User: What is the target, and where does the binder sit on it?

Advisor: It is a TetR family transcriptional regulator from Mycobacterium. The site is mostly helical, with an adjoining loop, and mixes acidic, polar and hydrophobic side chains.

User: Here is the target sequence: MNRVDSENSVGAADFRRALALIQHGERGDEAAMRVVVDDEVIPADRLAQLIRATVSIFWQLVAQLCEPNEIAEIGQTLTQASALDEVDLDRDNRLVARMAMAQHGGEPGAEDEVLWDAAATPDGLVRLALTAAGVVSAMLPQLRTDVGRQLLNNLAMQALREENG

And here is the starting design, a 71-residue minibinder: SKEKIKKYKEKLKKKVDELLELSKDDPESQEKLKEVKSILESDDDDLFHKMLYYVLYIIRRVGNKVERRRQ

This is the structural model for those sequences.
Amino acid sequence: MNRVDSENSVGAADFRRALALIQHGERGDEAAMRVVVDDEVIPADRLAQLIRATVSIFWQLVAQLCEPNEIAEIGQTLTQASALDEVDLDRDNRLVARMAMAQHGGEPGAEDEVLWDAAATPDGLVRLALTAAGVVSAMLPQLRTDVGRQLLNNLAMQALREENG
Amino acid sequence: SKEKIKKYKEKLKKKVDELLELSKDDPESQEKLKEVKSILESDDDDLFHKMLYYVLYIIRRVGNKVERRRQ
């Protein structure tokens, strides 16, 4: 069966991988997260789409789990994190904030700019994917509730149905 | 650098201590702020990197909650 994914579009397989990454991150299972992004497991040309899917899922979860004041607090936190240049070890965290803000704002080319910046360093896309999944868990403690877990499971089942359909 | 991380942790810890004082009547905020303080006091830089967004989010959320009560 052919998957109908273009090189530049996020497909069902990308969402399946992103949900797996997020679910492993929610459990604190770093070894399982690294399997998702292993170069023997994921096609190298899908890492950018994995990152896009992970951030898209973040915004979907925010929309479903957060009250308006919590959404505002998330935006304020992302703005603060995007300015982390004064903390050298947090480049990946800064890039996640930039990616989330770029996708939410919808400006053409903004996401590509972040992905290019990430790709400029060794393993930068892998680190960005892992960091992005970790940020979902860190900013959405609601995912540790029965409601949050069920929502993740529902999204994962939807992605699997779409991938197979 | 480690020196920059240490200074940033101290800045955040100072803010957490201020919020702990201002939220004494809110057990939920107290619990979350104490968890955040524990992360900031850890010598584990990898833990700090992984939990940075949680730290910033809790500080922001409790800070906003305290400000709303004053209004």

How do they meet?

Advisor: The binder's third helix makes most of the contacts, while its first helix touches the target's loop. All structures and outcomes here are model predictions, untested by experiment. Each candidate is compared with the parent sequence, meaning the best design so far.

User: How does a candidate with phenylalanine in place of Tyr8 rank against the parent sequence?

Advisor: Below it in predicted binding. Tyr8, on the binder's first helix, rests against target Leu84 and Val87; phenylalanine keeps only Leu84. The binder also loses Lys4's salt bridge to target Asp88 and His49's hydrogen bond to target Asp90, so the hydroxyl may help seat it against the loop.

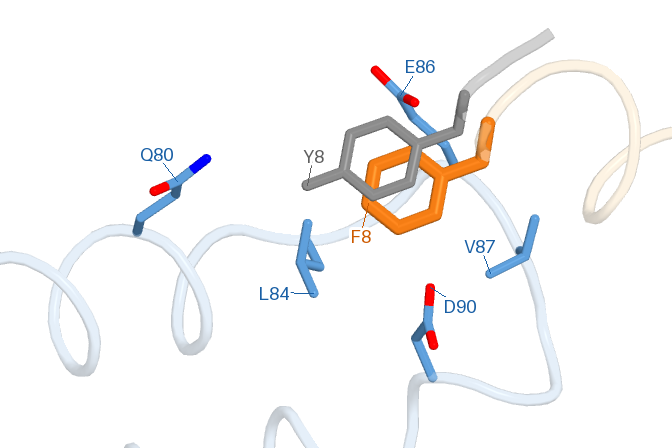
Phenylalanine (orange) in place of Tyr8 (gray), with target residues including Leu84 and Val87 in blue. These views use one predicted model apiece and draw its polar contacts as dashes; the description keeps to bonds found in a majority of the models.

User: Which way does binding move with asparagine in place of Tyr57?

Advisor: Sharply downward, by prediction. Tyr57, on the third helix, lies against target Glu73 and Ile74. The candidate has no reliably modelled placement, so its contacts are unknown, but asparagine is plausibly too short to cover that surface.

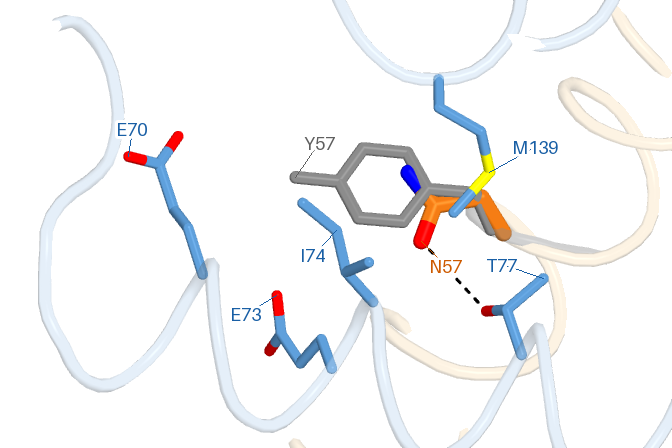
Asparagine in place of Tyr57, with target Glu73, Ile74 and Met139.

User: Is binding lower or higher with glutamate in place of Arg61?

Advisor: It is predicted to be much lower. Arg61 forms a salt bridge with target Glu70 and leans on target Glu73. No dependable bound structure emerges with glutamate, whose negative charge probably repels both acids.

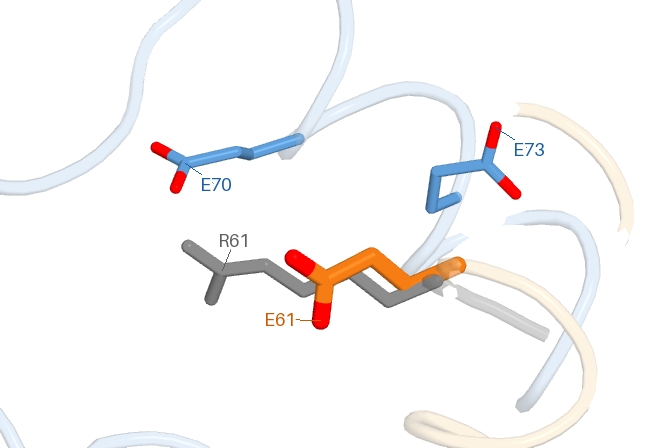
Glutamate in place of Arg61, with target Glu70 and Glu73.

User: What does alanine in place of Leu52 do to affinity?

Advisor: Predicted affinity decreases. Leu52, on the third helix, sits against target Asp90, whereas alanine only grazes target Leu89 and Asn93. The binder's first-helix contacts shift too, with Ile5 leaving target Leu89. A lone methyl group seems too small to support this region.

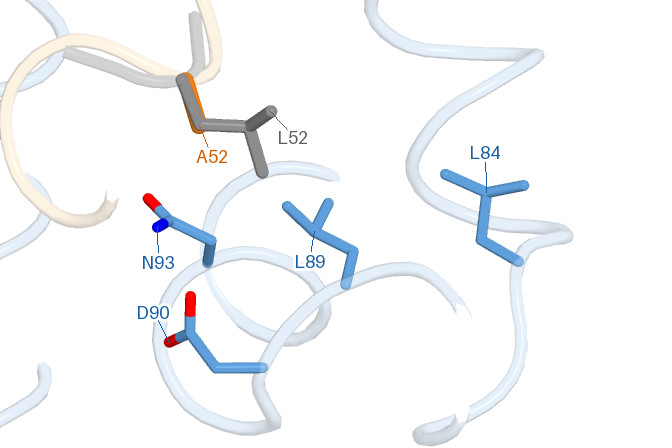
Alanine in place of Leu52, with target Leu89, Asp90 and Asn93.

User: Where does tryptophan in place of Tyr54 rank?

Advisor: Above the parent sequence in predicted binding, so the substitution is carried forward. Tyrosine contacts target Ala138, while tryptophan meets target Pro141. A broad aromatic face suits a proline ring, which may explain the gain despite the loss of binder Lys4's salt bridge.

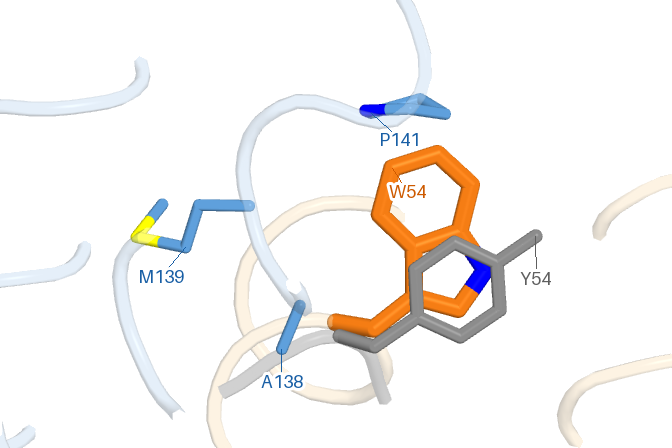
Tryptophan in place of Tyr54, with target Ala138, Met139 and Pro141.

User: In which direction does serine in place of His49 take binding?

Advisor: Downward, in the predictions. In the current parent sequence, His49 hydrogen-bonds to target Asp90 and Asn93 and to the backbone of target Leu89. Serine keeps the first two partners but loses Leu89, suggesting that histidine's longer reach matters beside the loop.

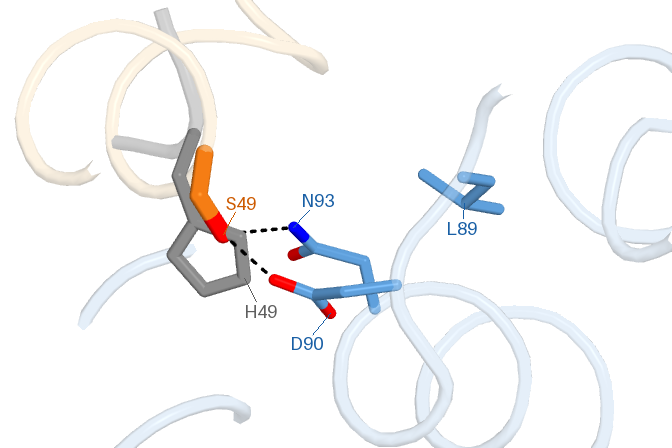
Serine in place of His49, with target Leu89, Asp90 and Asn93.

User: Does isoleucine in place of Arg60 leave binding lower or higher?

Advisor: Much higher, as modelled, and this candidate becomes the parent sequence, carrying both Trp54 and Ile60. Arginine lies along target Glu73 and Gln76 and hydrogen-bonds to target Gln80. Isoleucine gives up that bond but nestles against all three, plus target Thr77. Polar side chains have carbon-rich stems, and a compact hydrophobic group appears to fit well among these.

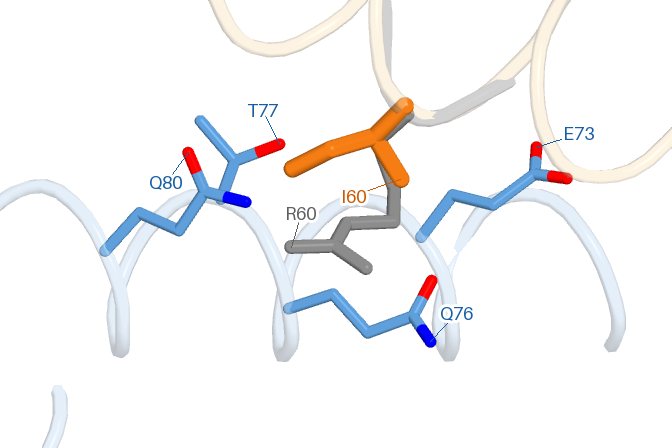
Isoleucine in place of Arg60, with target Glu73, Gln76, Thr77 and Gln80.

User: How does lysine in place of Arg61 affect affinity?

Advisor: There is no discernible predicted effect, so Arg61 stays. Lysine still touches target Glu73 and forms its salt bridge there instead of with target Glu70, while binder Asn64 loses its hydrogen bond to Glu73. Set beside the glutamate result, this suggests that positive charge matters more than the exact partner.

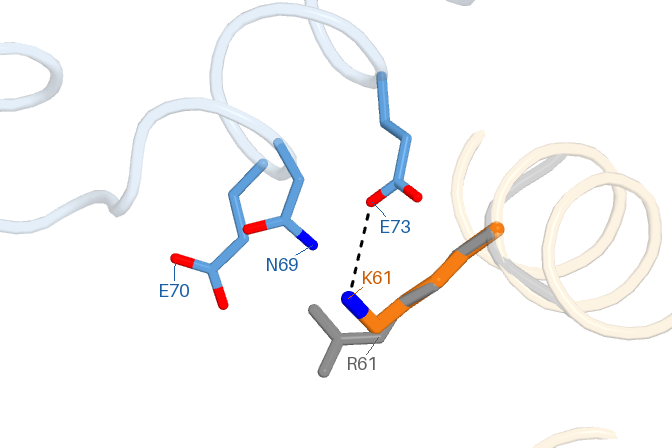
Lysine in place of Arg61, with target Asn69, Glu70 and Glu73.

User: How does isoleucine in place of Tyr53 compare with the parent sequence?

Advisor: Level with it in predicted binding, and Tyr53 is retained. Tyrosine fills a pocket of target Leu78, Ala81, Asn93, Ala97, Val135 and Met139, hydrogen-bonding to the backbone at Asn93 and Ala97. Isoleucine loses those bonds but touches all except Ala97. Binder Trp54 trades target Pro141 for Ala138 and Met139, and binder Met51 also reaches Ala138. Hydrophobic packing may make up for the missing bonds.

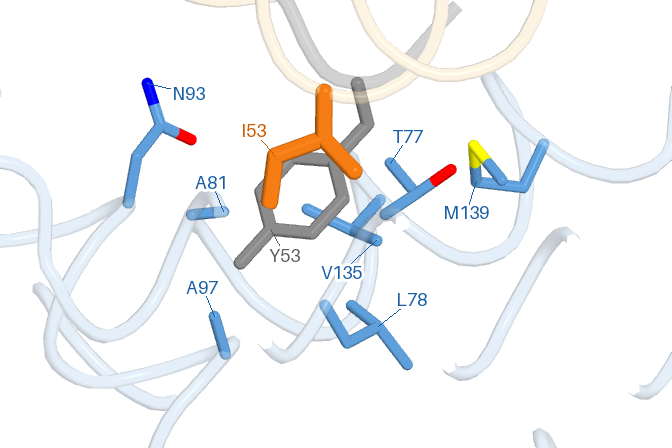
Isoleucine in place of Tyr53, with target Leu78, Ala81, Val135 and Met139.

User: Does binding shift either way with arginine in place of Tyr57?

Advisor: No real shift is predicted, so Tyr57 remains. The ring now covers target Glu73, Ile74 and Met139. Arginine keeps the Ile74 contact, bonds to Met139's backbone and forms salt bridges with target Glu70 and Glu73. Those gains may be offset nearby: binder Arg61 switches its bridge from Glu70 to Glu73, and binder Asn64 loses its bond to Glu73.

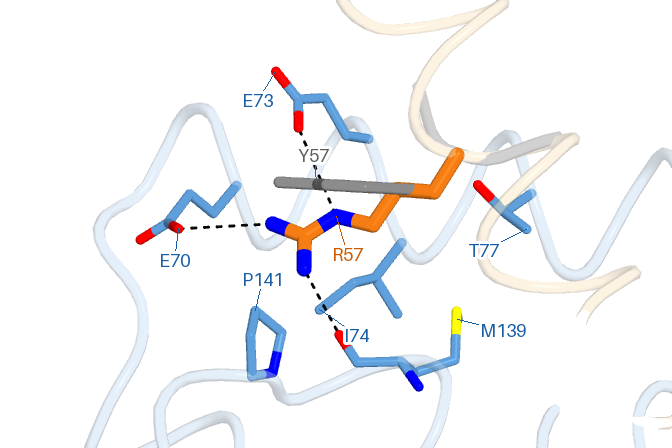
Arginine in place of Tyr57, with target Glu70, Glu73, Ile74 and Met139.

User: With threonine in place of Tyr53, is binding lower or higher?

Advisor: Lower, by prediction. Of the target pocket that tyrosine fills, threonine contacts only Met139, and the backbone hydrogen bonds are gone. Binder Met51 and Trp54 change partners just as they do with isoleucine, so the likely problem is a smaller, more polar side chain leaving the pocket underfilled.

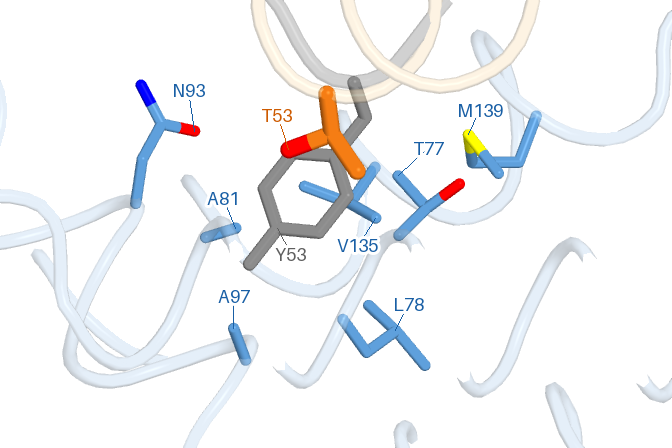
Threonine in place of Tyr53, with target Leu78, Ala81, Val135 and Met139.

User: What is the effect on affinity of serine in place of Tyr57?

Advisor: Computed affinity decreases. Serine merely brushes target Thr77, giving up tyrosine's contacts with target Glu73, Ile74 and Met139. Binder Trp54 also leaves target Pro141, and binder Arg61 loses its bridge to target Glu70. With the asparagine and arginine results, this points to a need for a long side chain.

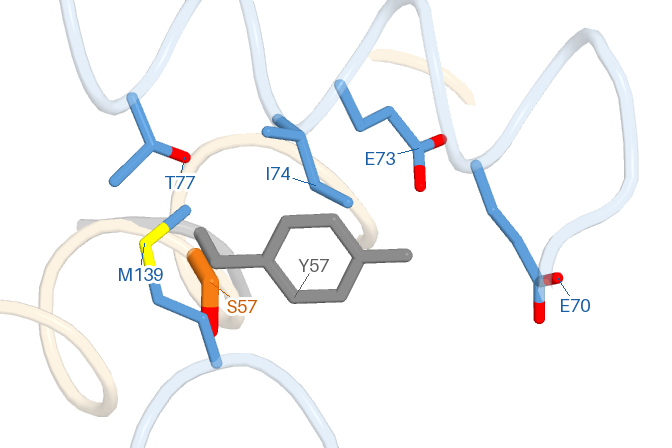
Serine in place of Tyr57, with target Glu73, Ile74, Thr77 and Met139.

User: Where does phenylalanine in place of Leu56 stand against the parent sequence?

Advisor: About level in modelled binding, so Leu56 is kept. Leucine touches target Ala81, and the ring extends to target Gln80 and Leu84 as well. There seems to be room for a larger hydrophobic group, though the added contact brings no clear benefit.

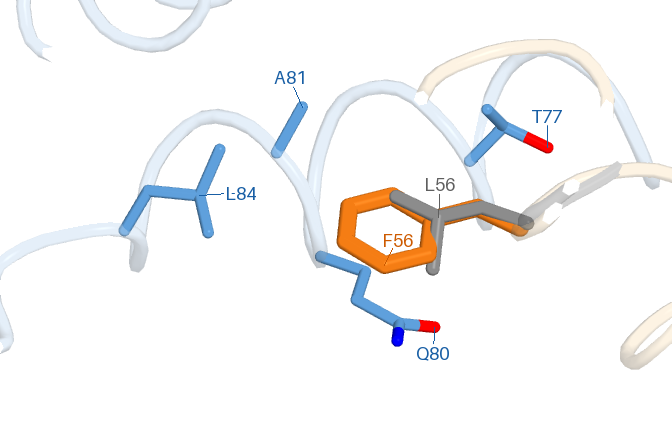
Phenylalanine in place of Leu56, with target Gln80, Ala81 and Leu84.

User: Which way does tryptophan in place of Tyr53 send binding?

Advisor: Steeply downward, in the predictions. Tryptophan touches the same pocket residues, but exchanges tyrosine's bonds to the target backbone for a hydrogen bond to target Asn93. Around it, binder His49 loses its backbone bond to Asn93, binder Leu52 parts from Asn93, and binder Leu56 from target Ala81. The bulkier ring may wedge its neighbours away.

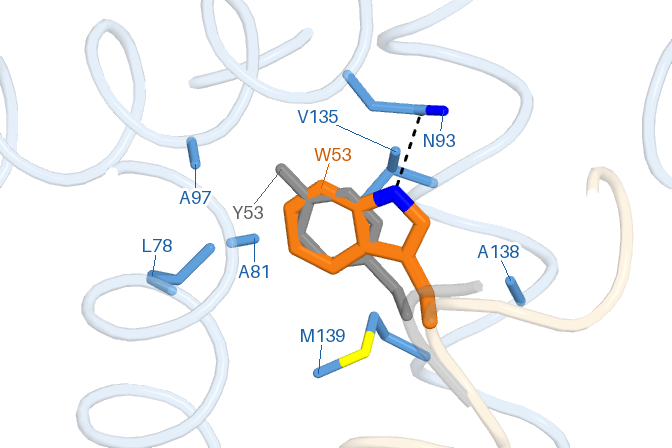
Tryptophan in place of Tyr53, with target Ala81, Asn93, Ala97 and Met139.

User: Is binding higher or lower with leucine in place of Ile60?

Advisor: It is expected to be lower. Leucine keeps isoleucine's contacts with target Glu73 and Gln76 but misses target Thr77 and Gln80. The two side chains are isomers, so shape is the likely cause: isoleucine branches closer to the backbone, which appears to suit this spot.

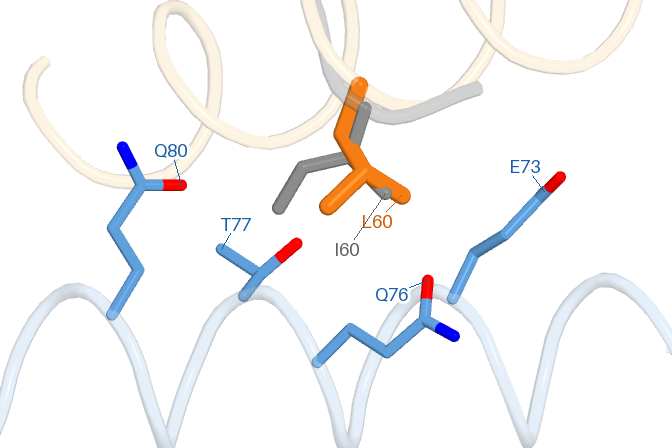
Leucine in place of Ile60, with target Glu73, Gln76, Thr77 and Gln80.

User: What happens to affinity with isoleucine in place of Leu52?

Advisor: Nothing discernible in the predictions, and Leu52 stays. In this parent sequence leucine rests on target Asn93, and isoleucine does likewise. Given the alanine result, hydrophobic bulk seems to count for more here than branching.

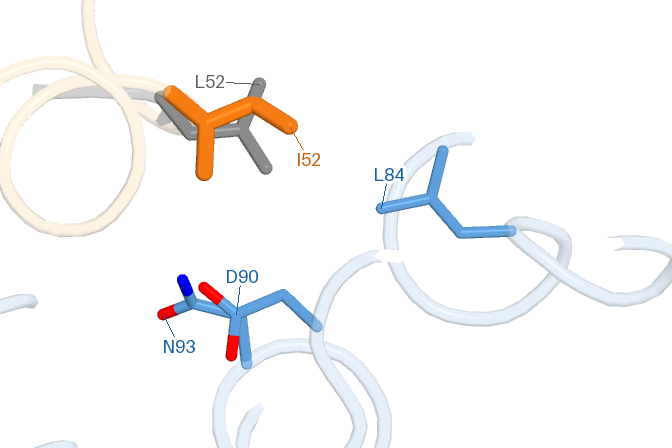
Isoleucine in place of Leu52, with target Leu84, Asp90 and Asn93.

User: How does the candidate with glutamine in place of Tyr53 rank?

Advisor: Far below the parent sequence in predicted binding. Glutamine still reaches target Ala81, Val135 and Met139 and bonds to the backbone of target Asn93, but loses target Leu78 and Ala97. Burying a polar amide in this largely hydrophobic pocket probably costs more than new salt bridges from binder Lys4 and Arg68 return.

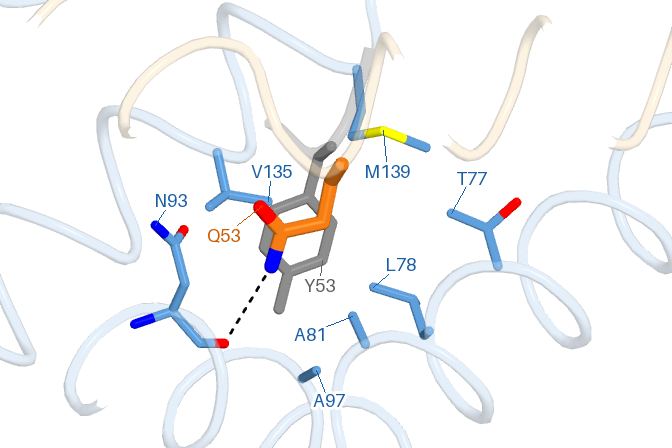
Glutamine in place of Tyr53, with target Leu78, Ala81, Asn93 and Ala97.

User: In what direction does binding go with tyrosine in place of Asn64?

Advisor: Strongly downward, as computed. Asn64, late in the third helix, hydrogen-bonds to target Glu73 and Gln76. Tyrosine lies against both without bonding, and binder Arg61 loses its bridge to target Glu70. The large ring seems to disrupt a polar network that the small amide fits.

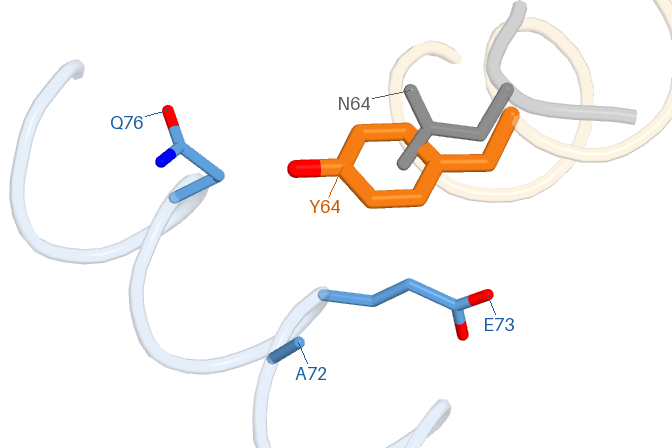
Tyrosine in place of Asn64, with target Ala72, Glu73 and Gln76.

User: Does tyrosine in place of Leu56 make binding lower or higher?

Advisor: Lower, by prediction. Tyrosine adds target Gln80 and Leu84 to leucine's contact with target Ala81, and binder Arg61 gains a bridge to target Glu73, so the contacts do not explain the drop. Since phenylalanine is tolerated, the hydroxyl may be shielded from water without finding a partner.

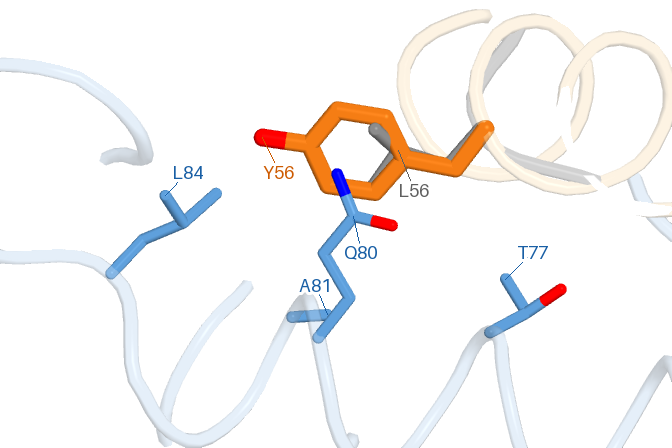
Tyrosine in place of Leu56, with target Gln80, Ala81 and Leu84.

User: Which design is best overall?

Advisor: The one with tryptophan in place of Tyr54 and isoleucine in place of Arg60. Its predicted binding is far better than the starting design's, and its interface is modelled with confidence. Its sequence is: SKEKIKKYKEKLKKKVDELLELSKDDPESQEKLKEVKSILESDDDDLFHKMLYWVLYIIIRVGNKVERRRQ

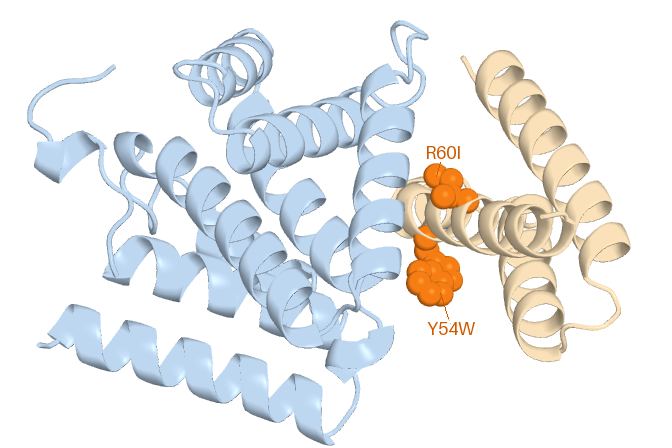
The whole final complex, with the target pale blue, the binder pale orange, and the substituted Trp54 and Ile60 side chains as orange spheres.

User: What does this target want from a binder?

Advisor: The predictions favor an interface carried by the binder's third helix, with a hydrophobic middle and polar ends. In the middle, they favor tyrosine or isoleucine at position 53 to fill the pocket, tryptophan at 54 beside target Pro141, and isoleucine at 60 reaching target Thr77 and Gln80. Binder position 52 accepts leucine or isoleucine, 56 accepts leucine or phenylalanine, and 57 suits a long side chain such as tyrosine or arginine.

At the ends, they favor binder His49 by the target's loop, joined by Tyr8 from the first helix, and a positive charge at binder position 61 with Asn64 nearby, facing the target's acidic patch at Glu70 and Glu73.

They disfavor short side chains at binder positions 49, 52 and 57, phenylalanine at 8, tyrosine at 56, and leucine or arginine at 60. They also count against threonine at 53, and heavily against glutamine or tryptophan there, glutamate at 61 and tyrosine at 64.